The target is the fibronectin type-III domain of human receptor-type tyrosine-protein phosphatase S.

Target sequence: APGTPMVTENTATSITITWDSGNPDPVSYYVIEYKSKSQDGPYQIKEDITTTRYSIGGLSPNSEYEIWVSAVNSIGQGPPSESVVTRTGEQ

Starting minibinder: SLSSSEQEEQEKLRRRYGPYNAWQFELIIAAEAVASSGSGGLSSSEVEALRRRAALARKNIEKARQMPELRPLVEEVRREAERAAQ

The two are predicted to dock like this:
């Protein structure tokens, strides 16, 4: 599993996170899953992420989100990281 | 029986791929539990996502079984996952 994501920047509509691969073995890409806790929204998924930093945009202001990261290697998707919970800024 | 060199290779494969196989079996077992016992409190979208992930996990496990160097690991991890589910 990747390391727990670290929040580096929040705006009213975005959250930027970084994470560690969790081990030295090759990772093909990452998947980010997130959901709004404030609005009890559906899970959202961002795939094909080849970096260890990503900015999630299009989010609701002043809203709490829970975010996970999973690695994908040659034999498939592995276990998700522990989540991070953070809140977007106010407008 | 395995030589020391073969034991080191198996341990490297276990460290690299074992956690992925374990997660994939957890998904398969969870999906089977939902199929036999109902959603268990999951929403319909959560059930659908679980079923899709489990289907992909089954495909990936079969791919790993076709690889001779991974086949023993896949069976080892399967038995551990089934034991943990009891």
């Amino acid at each position: 599993a990747p390391g727990t994501p670290m929040v580096t920047e929040n705006t009213a509509t975005s959250i930027t996170i970084t994470w560690d691969s969790g081990n030295p073995d090759p990772v093909s890409y990452y998947v980010i899953e997130y959901k709004s806790k404030s609005q009890d929204g559906p899970y959202q998924i961002k795939e094909d992420i080849t970096t260890t930093r990503y900015s999630i945009g299009g989010l609701s202001p002043n809203s709490e989100y829970e975010i996970w990261v999973s690695a994908v290697n040659s034999i498939g998707q592995g276990p998700p990281s522990e989540s991070v919970v953070t809140r977007t800024g106010e407008q | 029986s395995l030589s020391s060199s073969e034991q080191e290779e198996q341990e490297k494969l276990r460290r690299r791929y074992g956690p992925y196989n374990a997660w994939q079996f957890e998904l398969i077992i969870a999906a089977e539990a939902v199929a036999s016992s109902g959603s268990g409190g999951l929403s319909s979208s959560e059930v659908e996502a679980l079923r899709r992930r489990a289907a992909l996990a089954r495909k990936n496990i079969e791919k790993a079984r076709q690889m001779p160097e991974l086949r023993p690991l896949v069976e080892e991890v399967r038995r551990e996952a089934e034991r943990a589910a009891q």

All structures and binding effects described here are computed, not measured.

With the starting design as the first reference, what happens when binder Trp23 is swapped to His?

Result: Predicted binding is weaker. Trp23, on helix 1, lies against the target's Gly78, Pro79 and Pro80 and hydrogen-bonds to the Gly78 backbone. The histidine design cannot be placed reliably on the target, but its smaller ring probably covers this proline-rich loop less well.

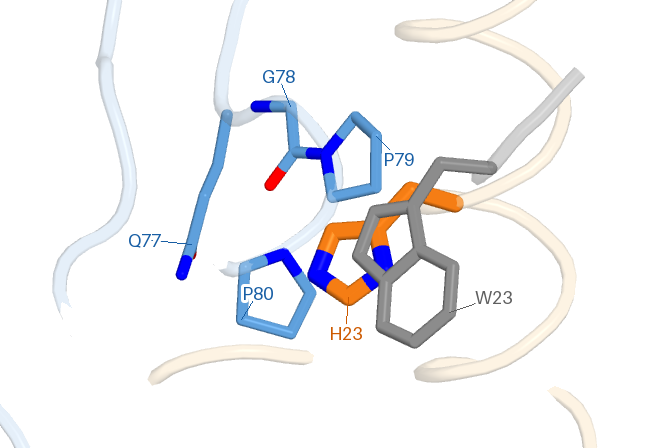
Binder Trp23 to His beside target Gly78, Pro79 and Pro80, with the old side chain in gray, the new one in orange and target residues in blue. Each close-up shows one of several predicted models, with close polar atoms joined by dashes; the description keeps to bonds found in a majority of the models.

How does swapping Leu70 to Glu, on the binder's helix 3, affect the design?

Result: Predicted binding becomes much weaker. Leu70 only grazes target Ile75, and the variant has no dependable bound structure, so contacts do not explain so large an effect. A charge here may disturb the binder's own hydrophobic packing.

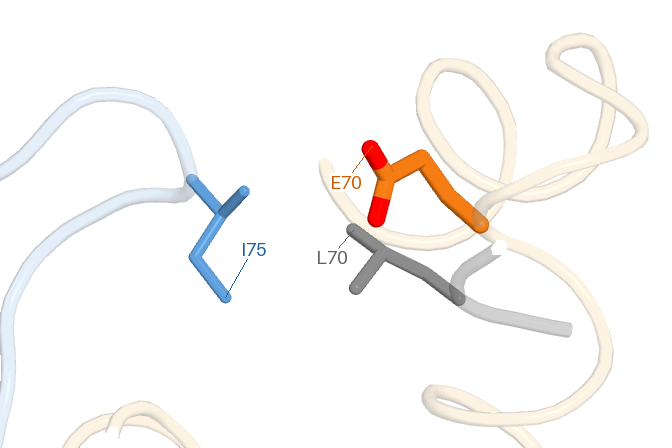
Binder Leu70 to Glu near target Ile75, with the variant laid onto the reference pose.

What about Pro19 to Ile, within the binder's helix 1?

Result: This design is predicted to bind much more weakly. Pro19 makes only glancing contact with target Pro79, and where the variant sits is uncertain. Proline restricts the backbone, so it may set a local shape that presents its neighbours to the target.

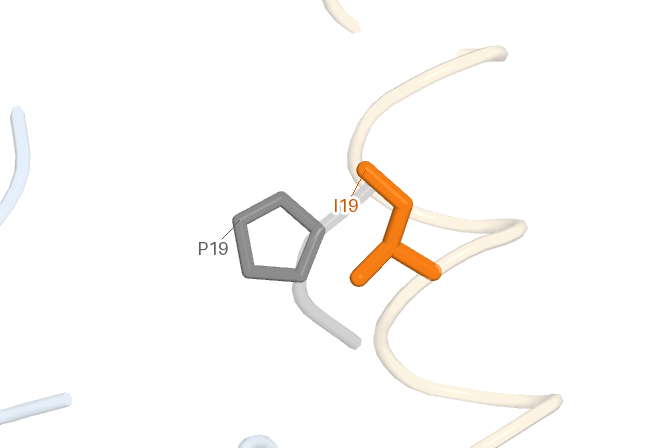
Binder Pro19 to Ile, with no target residue close enough to be drawn.

What follows from swapping binder Tyr17 to Ala?

Result: Much weaker predicted binding. Tyr17, on helix 1, rests against Ile75 in a target loop. No trustworthy pose emerges with alanine, whose methyl group is presumably too small to cover that hydrophobic side chain as the ring does.

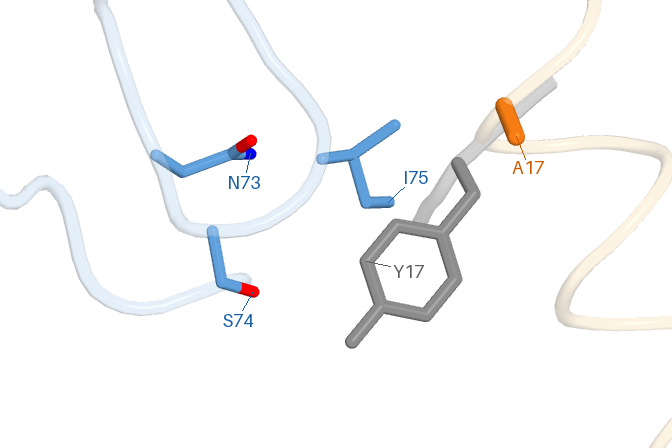
Binder Tyr17 to Ala, shown with target Asn73, Ser74 and Ile75.

How does the binder respond to Gln24 to Leu, also on helix 1?

Result: The swap makes predicted binding much weaker. The Gln24 amide hydrogen-bonds to the backbone of target Ile75. Leucine is similar in size, but its side chain cannot form such a bond. That is a plausible cause, although the variant's placement is too uncertain to confirm it.

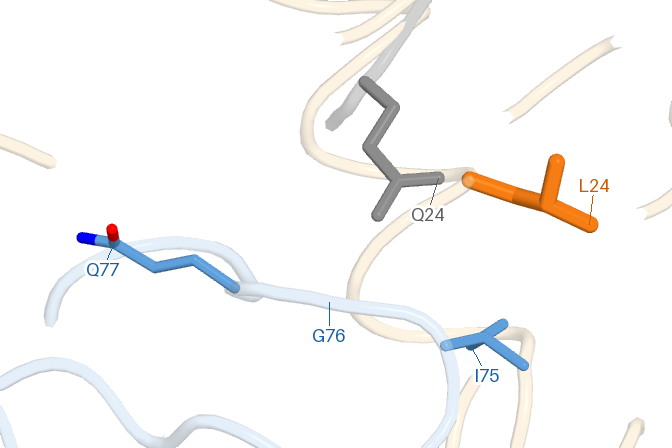
Binder Gln24 to Leu, overlaid on the reference pose beside target Ile75, Gly76 and Gln77.

On the binder's helix 2, what does Ala49 to Tyr do?

Result: Predicted binding is stronger, and this design becomes the reference. Ala49 has no consistent contact with the target, whereas tyrosine lies against target Glu33 and Tyr43 and hydrogen-bonds to Glu33. Elsewhere, binder Gln24 gains a hydrogen bond to the backbone of target Gln77, and binder Arg53 also bonds to that residue. The ring appears to fill unused space while bringing a hydroxyl to an acidic partner.

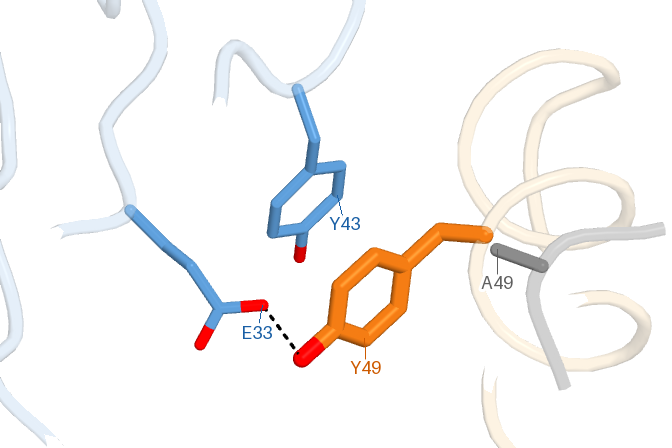
Binder Ala49 to Tyr, next to target Glu33 and Tyr43.

With Tyr49 carried forward, what is the effect of binder Arg53 to Glu?

Result: Binding is predicted to be much weaker. Arg53, a turn along helix 2 from Tyr49, hydrogen-bonds to target Gln77 in the reference and forms a salt bridge with target Glu33 in the starting design. The variant yields no reliable complex, but repulsion between the new glutamate and Glu33 is a likely reason.

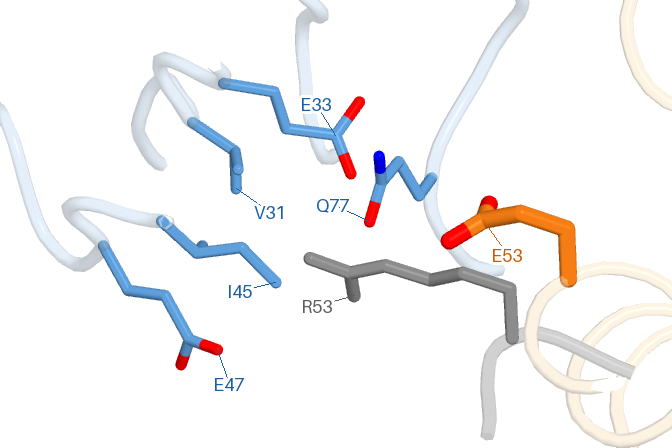
Binder Arg53 to Glu among target residues including Glu33, Glu47 and Gln77.

Back on the binder's helix 1, how does Pro19 to Phe fare?

Result: Predicted binding is much weaker. Proline's light touch on target Pro79 disappears, phenylalanine finds no lasting partner, and the binder shifts. Binder Arg16 moves its packing from target Asp25 to Ile75, and binder Asn21 gains a hydrogen bond to the Ile75 backbone, while binder Gln24 loses that bond and Asn60 stops resting against Ile75. Together with the isoleucine design, this suggests that proline matters for shape in a way hydrophobic bulk cannot replace.

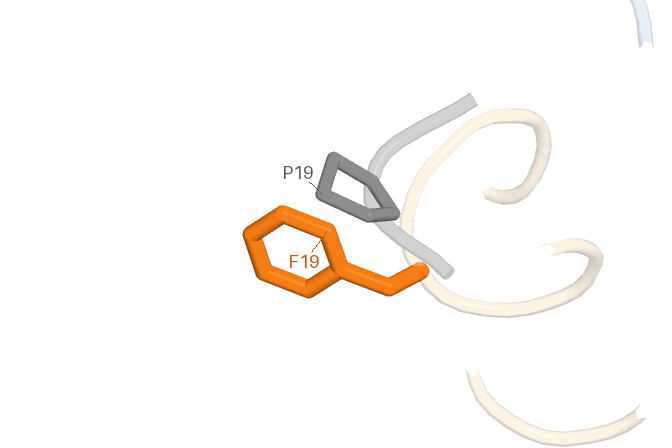
Binder Pro19 to Phe, with no target residue near enough to appear.

What happens when binder Arg53 is swapped to Lys?

Result: Stronger predicted binding makes this the new reference, carrying Tyr49 and Lys53. Lysine keeps arginine's hydrogen bond to target Gln77 and adds a salt bridge with Glu33, on a target strand. Both side chains are positive, so the difference is probably geometric: lysine's compact tip may fit more easily beside binder Tyr49.

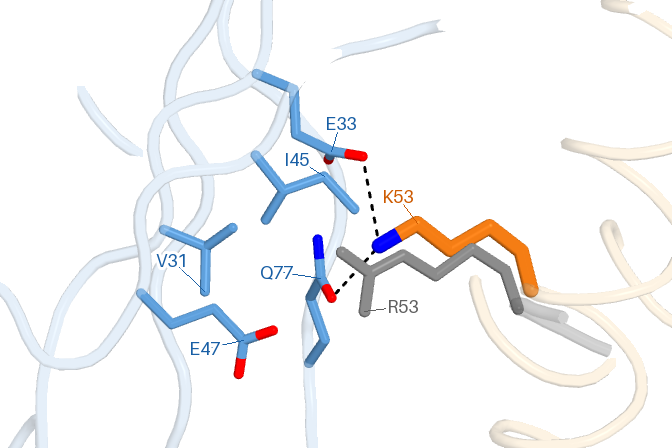
Binder Arg53 to Lys, with target Val31, Glu33, Ile45, Glu47 and Gln77.

And what does binder Tyr49 to Lys do?

Result: It leaves predicted binding much weaker. Tyr49 provides both a hydrogen bond to target Glu33 and a broad surface against Glu33 and Tyr43. Lysine could in principle pair with the acid, but this design has no credible pose. A flexible, charged chain seems a poor substitute for the ring.

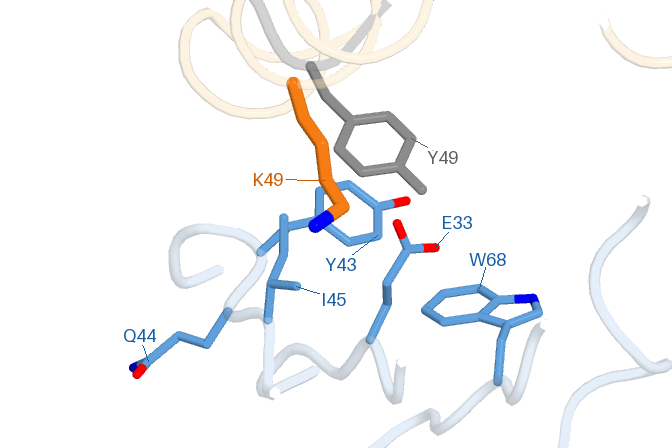
Binder Tyr49 to Lys, near target Glu33, Tyr43, Ile45 and Trp68.

How does binder Tyr49 to His compare with the reference?

Result: Its predicted binding is weaker. Histidine still hydrogen-bonds to target Glu33 and meets target Tyr43, but no longer lies against Glu33. Hydrogen bonds from binder Gln24 to the target Ile75 backbone and from binder Lys53 to target Gln77 are lost, though binder Lys63 gains contact with Ile75. The smaller ring seems to do only part of tyrosine's job.

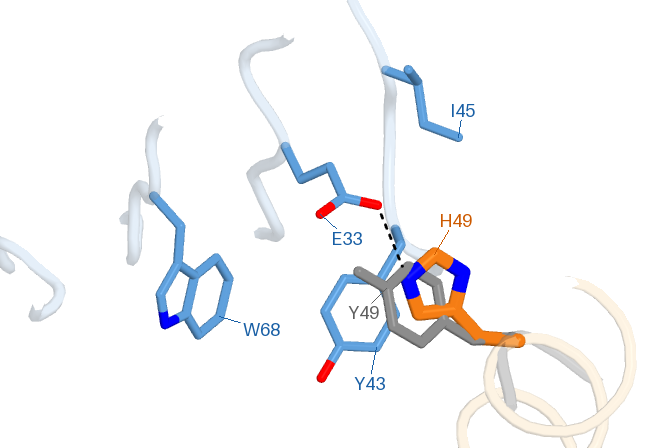
Binder Tyr49 to His, drawn with target Glu33, Tyr43, Ile45 and Trp68.

What about Tyr49 to Arg at the same binder position?

Result: Predicted binding comes out weaker. Arginine forms a salt bridge with target Glu33 and keeps contact with target Tyr43. However, binder Glu46 loses its contact with Tyr43, and binder Lys53 its hydrogen bond to target Gln77. The new charge pair apparently does not make up for losing the ring and unsettling its neighbours.

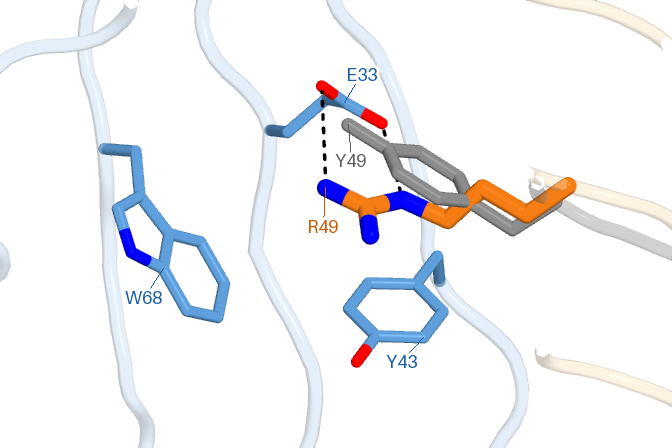
Binder Tyr49 to Arg beside target Glu33, Tyr43 and Trp68.

What changes when binder Lys53 is swapped to Gln?

Result: The design is predicted to bind more weakly. Lysine's salt bridge with target Glu33 and hydrogen bond to target Gln77 give way to faint contact with those residues. Glutamine is polar but shorter and neutral, which suggests that this position depends on reach and positive charge.

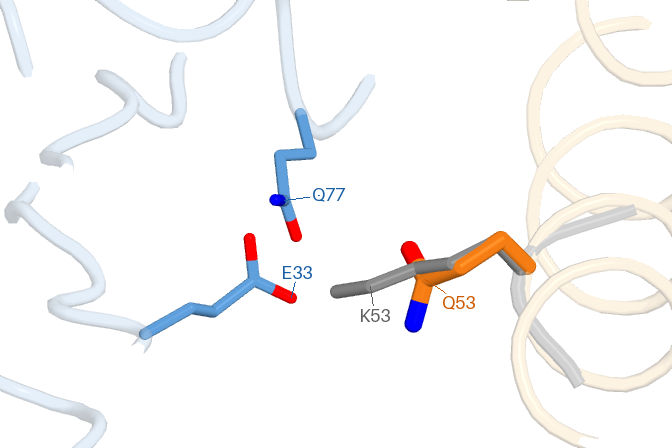
Binder Lys53 to Gln, with target Glu33 and Gln77.

How does binder Tyr49 to Val turn out?

Result: Predicted binding is much weaker. Valine still touches target Tyr43 but no longer engages target Glu33. Binder Tyr17 also loses contact with target Asn73, binder Glu46 with target Tyr43, and binder Lys53 gives up its bond to target Gln77. Valine is probably too short to span this site, has no polar tip, and generally suits helices poorly.

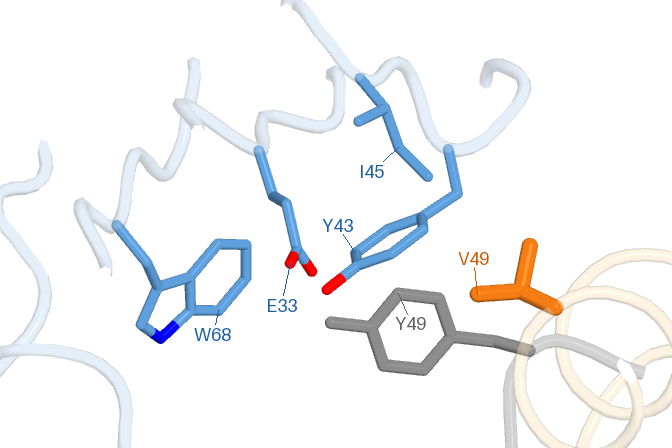
Binder Tyr49 to Val, shown with target Glu33, Tyr43, Ile45 and Trp68.

What does Asn21 to Ile do on the binder's helix 1?

Result: Predicted binding is stronger, and Ile21 joins Tyr49 and Lys53 in the reference. The contacts do not explain why. Both side chains merely brush target Ile75, and the design loses contact between binder Tyr17 and target Asn73, contact between binder Tyr20 and target Gln77, and binder Gln24's bond to the Ile75 backbone. Isoleucine may instead stabilise the helix or its packing within the binder.

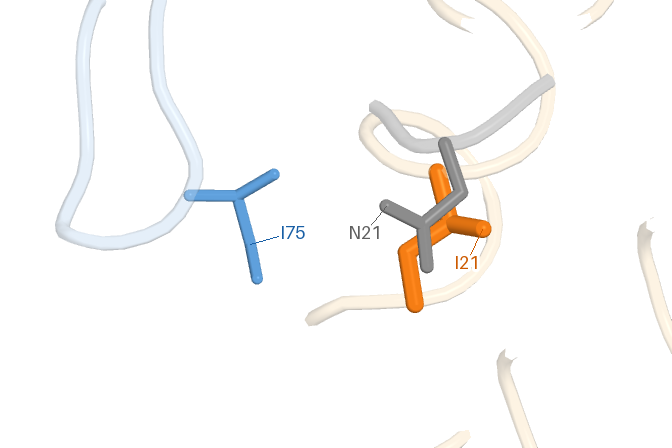
Binder Asn21 to Ile, next to target Ile75.

Against this reference, how does binder Lys53 to Leu fare?

Result: Weaker predicted binding. Leucine makes no persistent target contact, so the salt bridge with target Glu33 and the hydrogen bond to target Gln77 are gone. Binder Glu46 gains a salt bridge with target Lys35, and binder Tyr49 reaches target Ile45, but these apparently fall short of compensating. As with glutamine, a neutral residue seems less suited to this acidic spot.

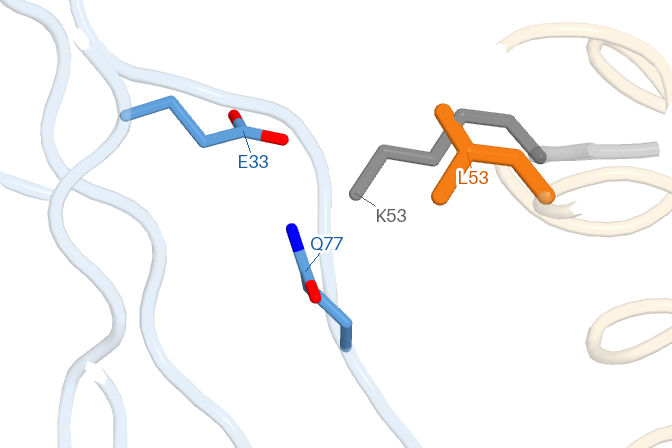
Binder Lys53 to Leu, drawn with target Glu33 and Gln77.

What is the effect of Arg16 to Leu on the binder's helix 1?

Result: Predicted binding is about the same, and the reference keeps Arg16. Leucine loses the salt bridge with target Asp25 but still rests against that residue, while binder Leu70 gains closer contact with target Ile75. The salt bridge may contribute little, as is common when water competes for the charges, or the added packing may offset its loss.

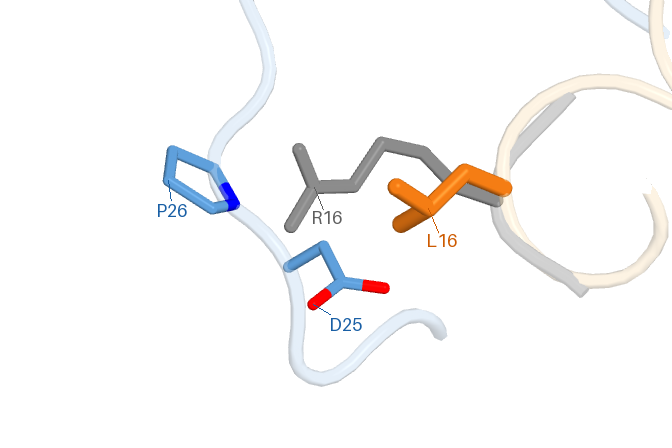
Binder Arg16 to Leu near target Asp25 and Pro26.

What happens with binder Tyr20 to Phe, on the same helix?

Result: Predicted binding is essentially unchanged, so Tyr20 stays. Either ring lies against target Asn73, Ile75 and Gly78. Phenylalanine also reaches target Ala71 and Val72, and binder Tyr17 regains contact with Asn73. The hydroxyl seems dispensable here, and the extra contacts bring no clear benefit.

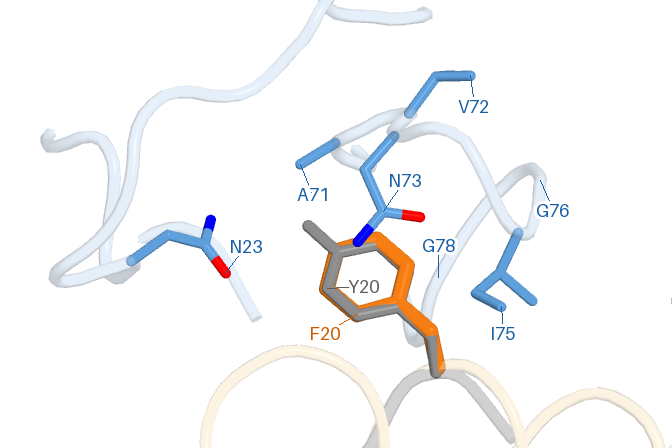
Binder Tyr20 to Phe among target residues including Ala71, Val72, Asn73, Ile75 and Gly78.

The best design overall combines Asn21 to Ile, Ala49 to Tyr and Arg53 to Lys. Its predicted binding is much stronger than that of the starting design, and its interface is modelled with confidence.

Final sequence: SLSSSEQEEQEKLRRRYGPYIAWQFELIIAAEAVASSGSGGLSSSEVEYLRRKAALARKNIEKARQMPELRPLVEEVRREAERAAQ

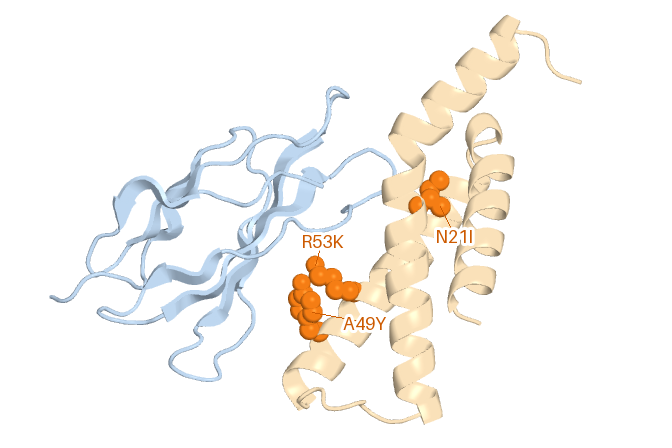
The whole final complex, with the target in pale blue, the binder in pale orange and the side chains that differ from the start as orange spheres.

The predictions favour a binder that engages two neighbouring areas of this target. The first is the loop from Asn73 to Pro80, which calls for broad rings and hydrogen bonds to its backbone. Binder Tyr17 and Tyr20 cover target Ile75, and binder Trp23 lies along Gly78, Pro79 and Pro80. Binder Trp23, Gln24 and Lys63 bond to the target backbone at Gly78, Gln77 and Ser74, respectively. Binder Asn60 and Lys63 also rest against Ile75, though no swap tests either.

The second area centres on target Glu33 and Tyr43. Here the predictions favour tyrosine at binder position 49, where it combines a large ring with a hydrogen bond donor and outperforms Ala, Val, His, Lys and Arg. At binder position 53 they favour a positive side chain, with lysine ahead of arginine. Neutral residues there weaken predicted binding, and glutamate weakens it greatly.

Binder residues with little target contact matter too: the predictions favour Pro19, Ile21 and Leu70, possibly because they support the binder's shape. There is room for Leu at position 16 or Phe at position 20. The swaps to avoid are those that shrink the aromatic side chains at 17, 23 or 49, make position 24 nonpolar, replace Pro19 with a bulky hydrophobic residue, or put a negative charge at 53 or 70.